# Recognizing a strand and a proline loop on SecB

A proline, the first of two in a row, marks this site on the preprotein translocase subunit SecB from an unclassified Flavonifractor. Its ring lies in a largely nonpolar loop beside a β-strand, and a nanobody is modelled against both. All structures and effects described here come from computation, and none has been measured in an experiment.

Target sequence: MSSTGNVESIVKLKHLYFDKINFWRSGAKVSANDLVLNFTKSYEFNEAHDGCLVRLECNIHDATNAIIRLSVSVTGEFLCSETNLVRRDQLLRKNTLAILFPYVRSQISLVTAQPELVPIVLPPMNIESVFENSEES

Starting nanobody: QVQLQESGGGLVQPGGSLRLSCAASGSISGINMMGWYRQAPGKQRELVAAILSTGLLLYADSVKGRFTISRDNAKNTVYLQMNSLKPEDTAVYYCTADSSVLKKSYWGQGTQVTVSS

Computed backbone of the complex, before any changes:
């Protein structure tokens, strides 16, 4: 690939889309202290292992799962120009999540900015730390 | 700038309960997440539970329904109530506090939890 006039990053986001935005509420009052969140991730590598579809999903619900439920999932298509195979795999698995997290965070805030609901806002955070320890380079 | 003081670990039989406490002091206004990690011998450290500055809660799948994290803001203290303990919960439990602004994590000294029949 060539692109005149630009310096390419090692990890490049080619395409991004939200594959899921689900929001349901019963209408009952919601306390922020009663909300539980969960993150999931998935990867689909291409055959050359220099590109990956990376998905990051956040699920939020009250403790009973009967008052409010929210799911936001984003998929990004990434390419990585790193030549060292071990480091390339690590970049595609870790840095991609850090790139996707702000999109999930913003969408959660946008969707929950509703009448009579205190918007759910995720703080800035290192998304990698909320997953179990992954193998490191 | 942040000091974390842990307490509450110990030896307990399977099915038993323990409550861990972590008191935070120092420059805590910038902390966006507090929680607990654990590390068993020969294994990688893993997140157990966390509470975000916004009040949102995170749990590892292996502890959901058995462990409860909570916070007392007046005391700047985070608690981990551990019920229905299993031998696989045996580990050193570390209290942590993260500041994304400073890109820094603070760690307690660790407290041993042993679940043994």
């Amino acid at each position: 690939m060539s692109s005149t006039g630009n310096v390419e990053s090692i990890v490049k986001l080619k395409h991004l889309y939200f594959d899921k935005i689900n929001f349901w509420r019963s209408g009952a009052k919601v306390s922020a202290n009663d909300l539980v969140l969960n993150f999931t991730k998935s990867y689909e590598f291409n055959e050359a292992h220099d590109g990956c579809l990376v998905r990051l999903e956040c699920n939020i619900h009250d403790a009973t799962n009967a008052i409010i439920r929210l799911s936001v999932s984003v998929t990004g298509e990434f390419l990585c120009s790193e030549t060292n195979l071990v480091r390339r795999d690590q970049l595609l698995r870790k840095n991609t999540l850090a790139i996707l997290f702000p999109y999930v965070r913003s969408q959660i805030s946008l969707v929950t900015a509703q009448p009579e609901l205190v918007p759910i806002v995720l703080p800035p955070m290192n998304i990698e730390s909320v997953f179990e320890n992954s193998e490191e380079s | 700038q942040v000091q974390l003081q842990e307490s509450g670990g110990g030896l307990v039989q399977p099915g038993g309960s323990l409550r861990l406490s972590c008191a935070a002091s120092g420059s805590i206004s910038g902390i966006n997440m507090m929680g607990w990690y654990r590390q068993a011998p020969g294994k990688q450290r893993e997140l157990v539970a966390a509470i975000l500055s916004t009040g949102l809660l995170l749990y590892a799948d292996s502890v959901k329904g058995r462990f409860t994290i909570s916070r007392d803001n007046a005391k700047n203290t985070v608690y981990l109530q551990m019920n229905s303990l299993k031998p696989e919960d045996t580990a050193v439990y570390y209290c942590t506090a993260d500041s994304s602004v400073l890109k820094k994590s603070y760690w307690g000294q660790g407290t041993q939890v042993t679940v043994s029949s």

Numbering runs sequentially along each chain and follows no antibody scheme.

The proline is the target's P123, touched by the binder's N32 in CDR1 and by L52 and T54 in CDR2. Binder residues 56 to 59, also in CDR2, run along the target strand that carries L35, V36, L37 and F39. The binder's S100, in CDR3, meets the target's P124, and its framework reaches the target's S129, V130 and N133. Each candidate is made from the current lead and compared with it, beginning with the starting nanobody.

## L56→I

With L56→I in CDR2, predicted affinity stays about the same. Isoleucine keeps leucine's contacts with the target's L35 and L37 but gives up I120, and the binder's S100 loses its hydrogen bond to the backbone of target P124. An equally large aliphatic side chain apparently serves as well here. The change is not kept.

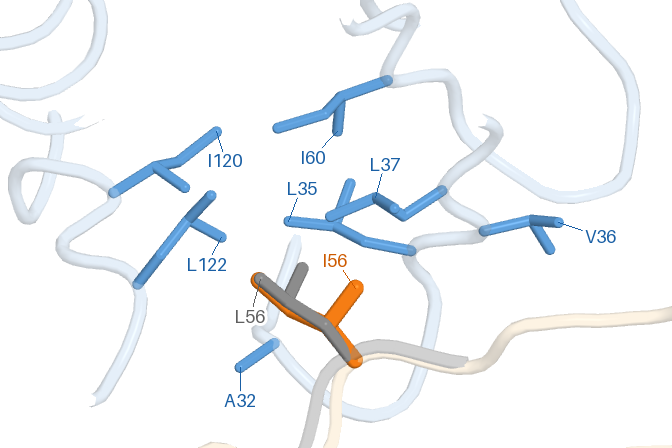
L56→I, with the old side chain in gray, the new one in orange and target residues, including L35, L37 and I120, in blue. Throughout, dashed lines are the polar contacts of just the one model drawn; some don't hold up in repeat predictions, and the text doesn't count them.

## L58→T

Computed binding goes down when CDR2 carries L58→T. Leucine spans a nonpolar patch formed by the target's L37, F39 and V130. The shorter, more polar threonine reaches only L37 and adds a hydrogen bond to its backbone, which seems a poor exchange for the lost packing. Leucine stays.

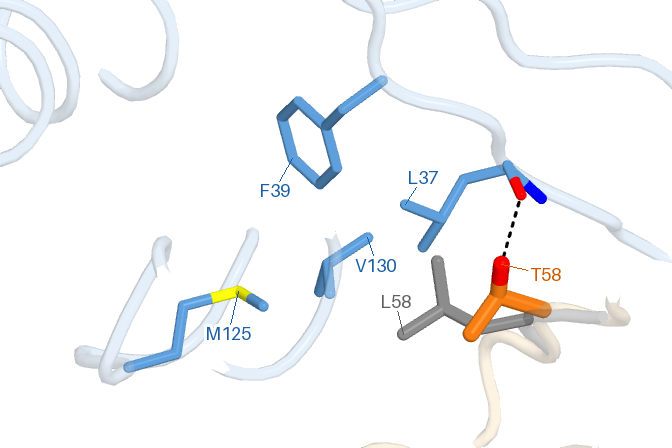
L58→T beside the target's L37, F39, M125 and V130.

## Y59→F

Y59→F, at the end of CDR2, leaves predicted affinity essentially level. Both rings rest against the target's V36, suggesting that the tyrosine hydroxyl contributes little. The neighboring binder residue L58 loses touch with target V130, at no evident cost. The current lead stands.

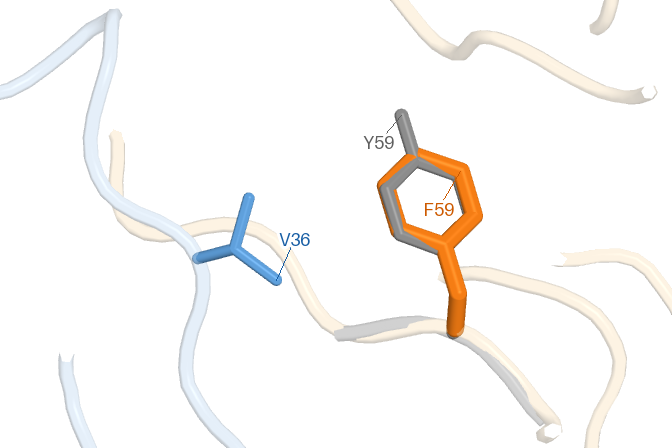
Y59→F next to the target's V36.

## G55→S

The CDR2 change G55→S makes predicted affinity fall sharply. Glycine only grazes the target's A32, N33 and L35, and the serine candidate has no reliable docked arrangement. The loop may need a backbone conformation that favors glycine, or there may be no room for a side chain. Glycine is retained.

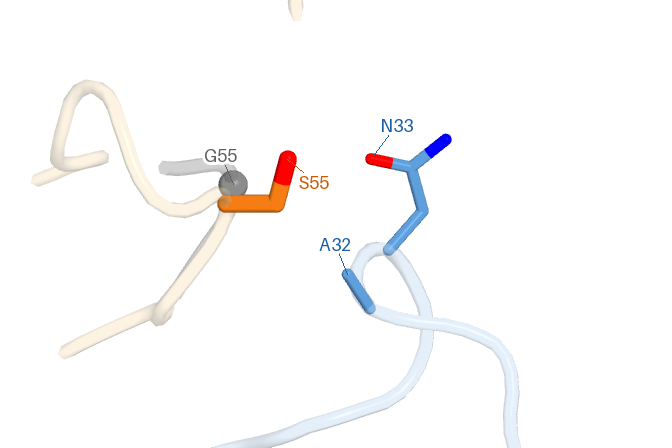
G55→S laid onto the earlier pose, near the target's A32 and N33.

## L58→M

The candidate with L58→M is a better predicted binder. Methionine touches the same target residues as leucine, L37, F39 and V130, while the binder's S100 loses its hydrogen bond to target P124. The contacts alone do not explain the gain, although a flexible, unbranched chain may settle more closely into the patch. This candidate becomes the current lead.

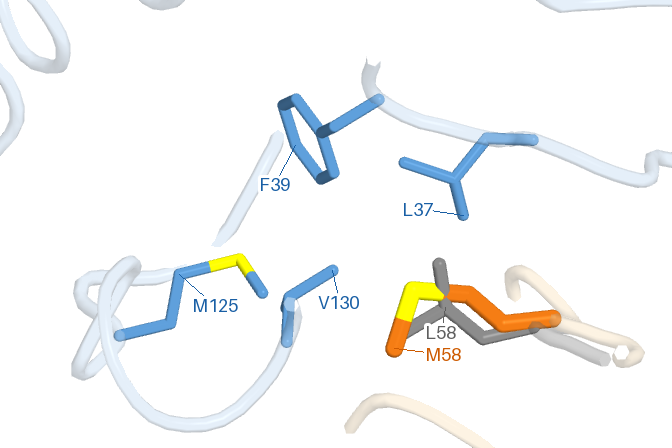
L58→M against the target's L37, F39, M125 and V130.

## L56→V

Predicted affinity decreases steeply with L56→V. Leucine lies against the target's L35, L37 and I120, whereas the valine candidate cannot be placed with confidence. Branching near the backbone is an unlikely cause, since isoleucine shares it and is tolerated. Valine, one carbon smaller, may fill too little of the space. The change is dropped.

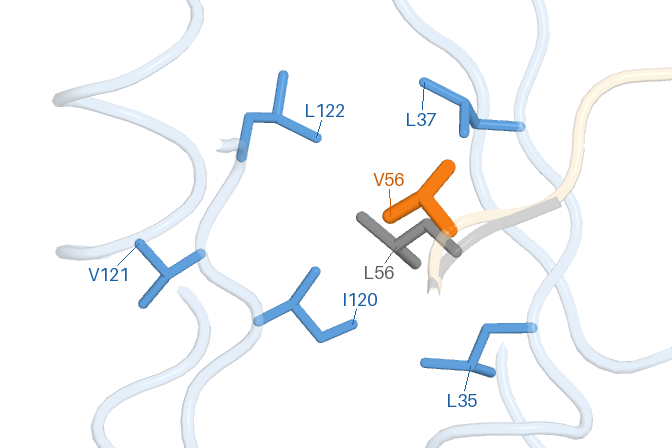
L56→V superimposed on the earlier pose, with the target's L35, L37, I120 and L122.

## L56→I alongside M58

Made on the current lead, L56→I has no appreciable effect on computed binding. Once again the target's L35 and L37 stay in contact and I120 does not, which suggests that I120 is dispensable when the strand is covered. Position 56 remains leucine.

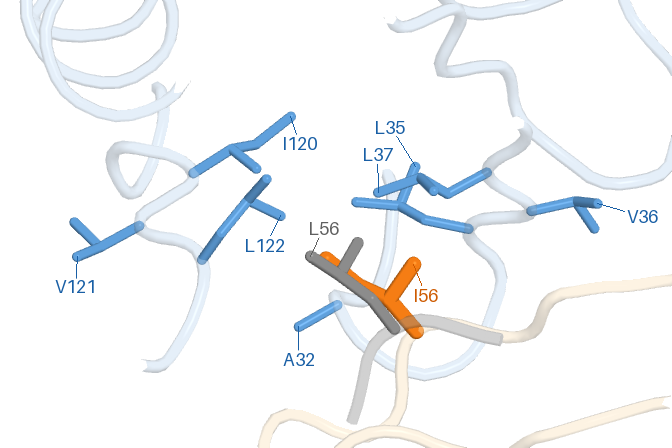
L56→I among the target's A32, L35, L37 and I120.

## Y59→A and S100→N

Pairing Y59→A in CDR2 with S100→N in CDR3 gives a poorer predicted binder. Alanine barely reaches the target's V36 and L37, where tyrosine lay firmly on V36. Asparagine touches target P124 as serine did, and the binder shifts on the site. Loss of the ring is a plausible cause, but the two effects cannot be separated. Neither change is kept.

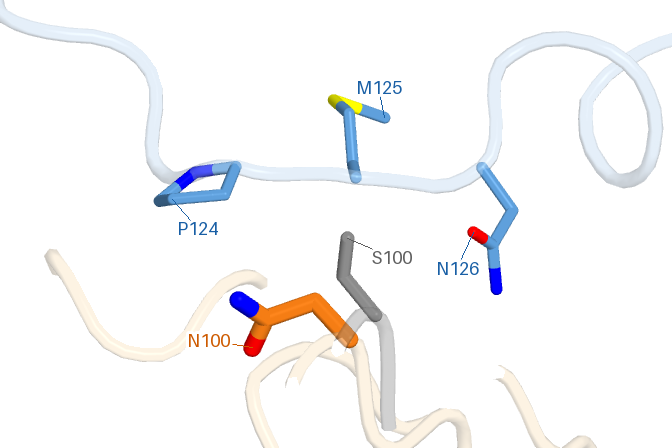
S100→N near the target's P124, M125 and N126.

## L52→E and L57→Q

When L52→E and L57→Q enter CDR2 together, computed binding goes down a long way, and no dependable pose emerges. In the current lead, L52 touches the target's L37, P123 and M125, while L57 rests on V36 and forms main-chain hydrogen bonds with L35 and L37. Burying glutamate's charge among nonpolar groups is probably costly, though glutamine may share responsibility. Both are discarded.

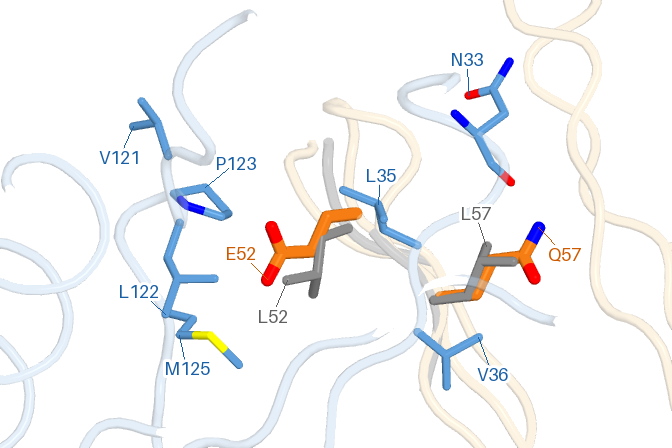
L52→E and L57→Q laid onto the earlier pose, with the target's L35, V36, P123 and M125.

## L56→W and M58→F

L56→W with M58→F produces a much poorer predicted binder. The original side chains cover the target's L35, L37, F39, I120 and V130 between them, but the candidate has no convincing placement. Two rigid rings may be too bulky for this face of the strand, although either could be enough to disrupt it. The current lead is unchanged.

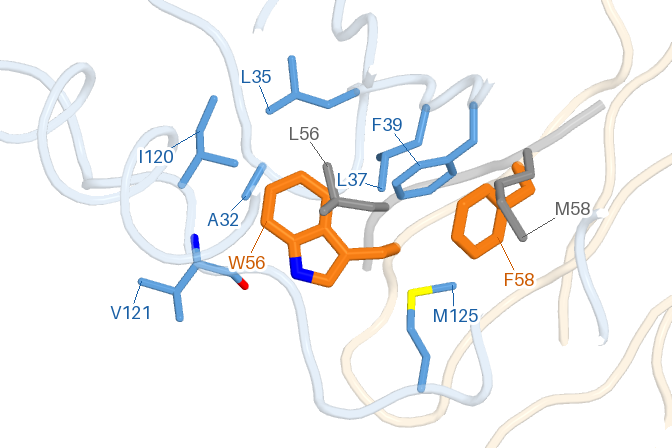
L56→W and M58→F with the target's L35, L37, F39 and I120.

## N32→M

In CDR1, N32→M causes a large fall in predicted affinity. The asparagine sits against the target's P124 and, in the starting design, hydrogen-bonds to its backbone. Methionine is longer and cannot donate such a bond from its side chain, which may be why the model finds no settled complex. Asparagine stays.

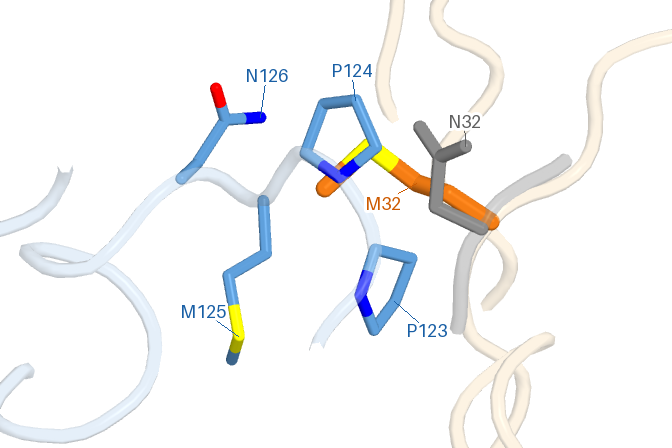
N32→M superimposed on the earlier pose, beside the target's P123, P124, M125 and N126.

## L56→I and L57→P

Predicted affinity decreases for the combination of L56→I and L57→P. The binder adopts a different pose, with I56 merely brushing the target's E47 and P57 making no lasting contact. Proline lacks the backbone NH that position 57 uses in pairing with the target's L35 and L37. Since L56→I alone is neutral, proline is the likely cause. The pair is set aside.

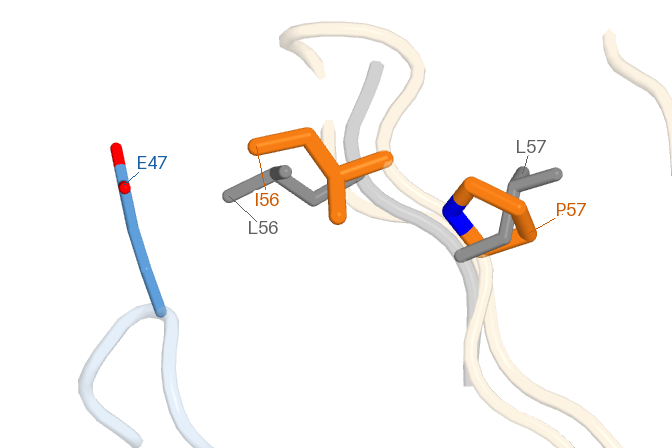
L56→I and L57→P, with the old binder laid onto the new pose near the target's E47.

## L57→K and S100→A

With L57→K and S100→A, computed binding goes up. Lysine preserves the main-chain pairing with the target's L35 and L37, gives up packing on V36 and adds a hydrogen bond to the backbone of N33. Alanine touches the target's M125 as well as P124, as suits a small nonpolar group.

Elsewhere, the backbone of binder R45 gains a hydrogen bond to target N133, and binder L56 trades target I120 for A32. Either change could account for the gain, and both pass into the current lead.

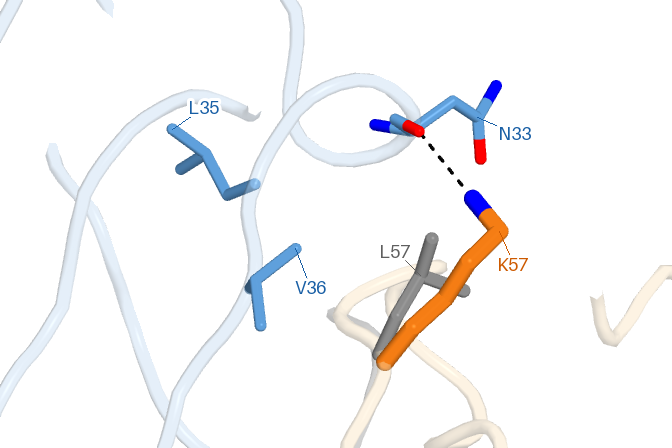
L57→K beside the target's N33, L35 and V36.

## G30→D and L56→I

Predicted affinity increases when G30→D in CDR1 accompanies L56→I. Neither glycine nor aspartate at position 30 holds a steady contact with the target. Isoleucine adds the target's L35 to the A32 and L37 that leucine touches, while binder L52 loses target L37 and binder T54 loses target P123.

Because L56→I is neutral in earlier backgrounds, the gain could reflect its new surroundings, an indirect effect of aspartate, or both. The two changes are carried forward.

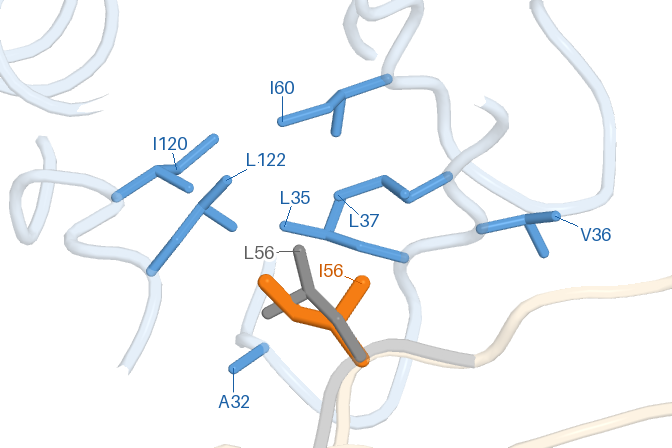
L56→I with the target's A32, L35, L37 and I120.

## S53→D and M58→F

The CDR2 pair S53→D and M58→F makes predicted affinity fall heavily. Serine lightly touches the target's P123, whereas aspartate finds no stable partner. Phenylalanine keeps the target's L37 and V130 but misses F39.

The binder shifts, and although its I56 gains a main-chain hydrogen bond with target A32, its N32 loses target P123 and the bond to P124, and its Y37 loses the bond to target S129. The damage thus appears to spread across the interface. Neither change is adopted.

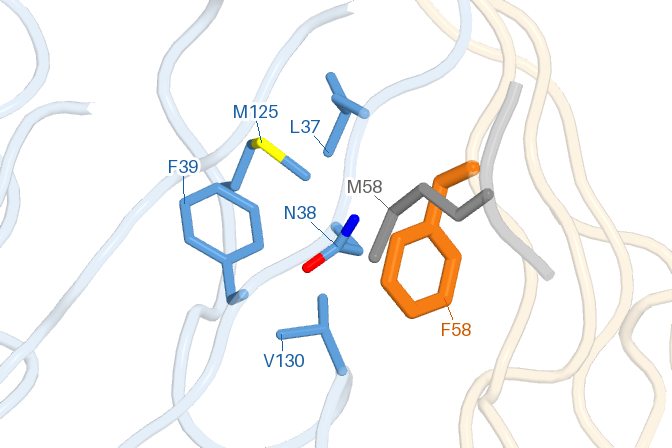
M58→F among the target's L37, N38, F39 and V130.

## I56→V and S105→Y

Computed binding goes down markedly with I56→V and the CDR3 change S105→Y. In the current lead, I56 covers the target's A32, L35 and L37, and S105 just skims S129; the candidate yields no trustworthy pose. Valine at 56 is already damaging alone in an earlier background, so little can be inferred about tyrosine. The current lead is retained.

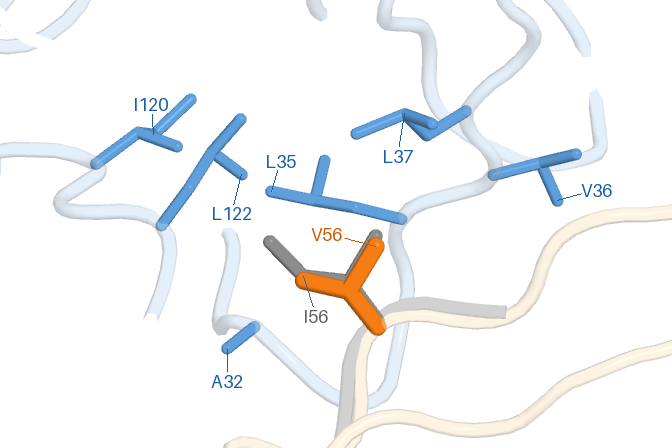
I56→V laid onto the earlier pose, with the target's A32, L35 and L37.

## I56→M and M58→F

Combining I56→M with M58→F gives a poorer predicted binder. Methionine at 56 keeps the target's A32 and L35 and extends to I120 and L122, but leaves L37. Phenylalanine holds the target's V130 and picks up N38 while losing L37 and F39. Binder T54 regains target P123, yet neither changed side chain now covers L37, which may explain the decline. The pair is not kept.

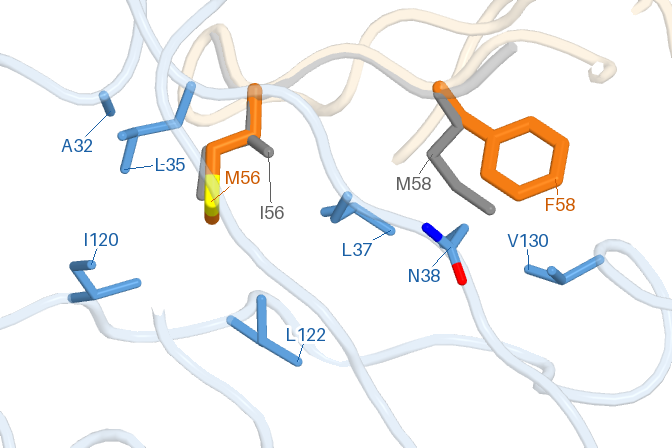
I56→M and M58→F with the target's L35, L37, N38, I120, L122 and V130.

## The resulting design

The best design overall carries G30→D, L56→I, L57→K, L58→M and S100→A. It is a far better predicted binder than the starting nanobody, and its interface is modelled with confidence.

Final nanobody: QVQLQESGGGLVQPGGSLRLSCAASGSISDINMMGWYRQAPGKQRELVAAILSTGIKMYADSVKGRFTISRDNAKNTVYLQMNSLKPEDTAVYYCTADSAVLKKSYWGQGTQVTVSS

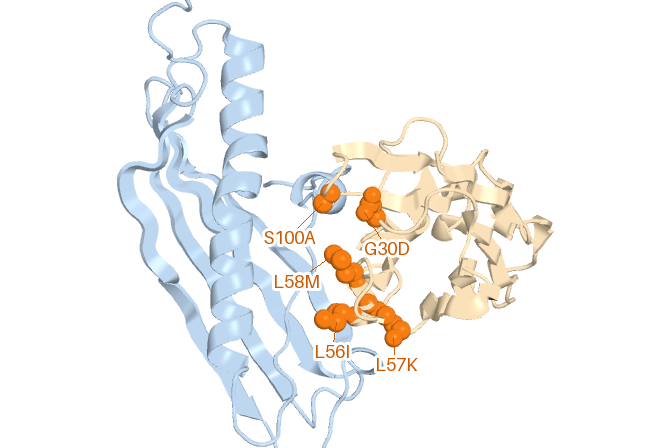
The whole final complex, with the target in pale blue, the binder in pale orange and the side chains that differ from the start as orange spheres.

## What this target asks of a binder

The predictions favor a CDR2 that pairs with the target strand and flanks that pairing with fitted nonpolar side chains. Binder position 57 needs a backbone NH for pairing with the target's L35 and L37, and it accommodates lysine. Position 56 suits leucine or isoleucine. At 58, methionine is preferred over the target's L37, F39 and V130, and at 59 either tyrosine or phenylalanine can cover target V36.

At the target's proline loop, the favored binder has asparagine at 32 bonding to the backbone of P124, leucine at 52 against P123 and M125, and a small residue such as alanine at 100. Polar contacts complete the modelled interface: the binder's Y37 and D98 hydrogen-bond to target S129, and its R45 forms a salt bridge with target E132.

The predictions argue against replacing the binder's G55, or placing methionine at 32, valine at 56, threonine at 58 or, most likely, proline at 57. Acidic residues at 52 or 53, tryptophan or methionine at 56, phenylalanine at 58 and alanine at 59 also call for caution, although each appears only alongside another change.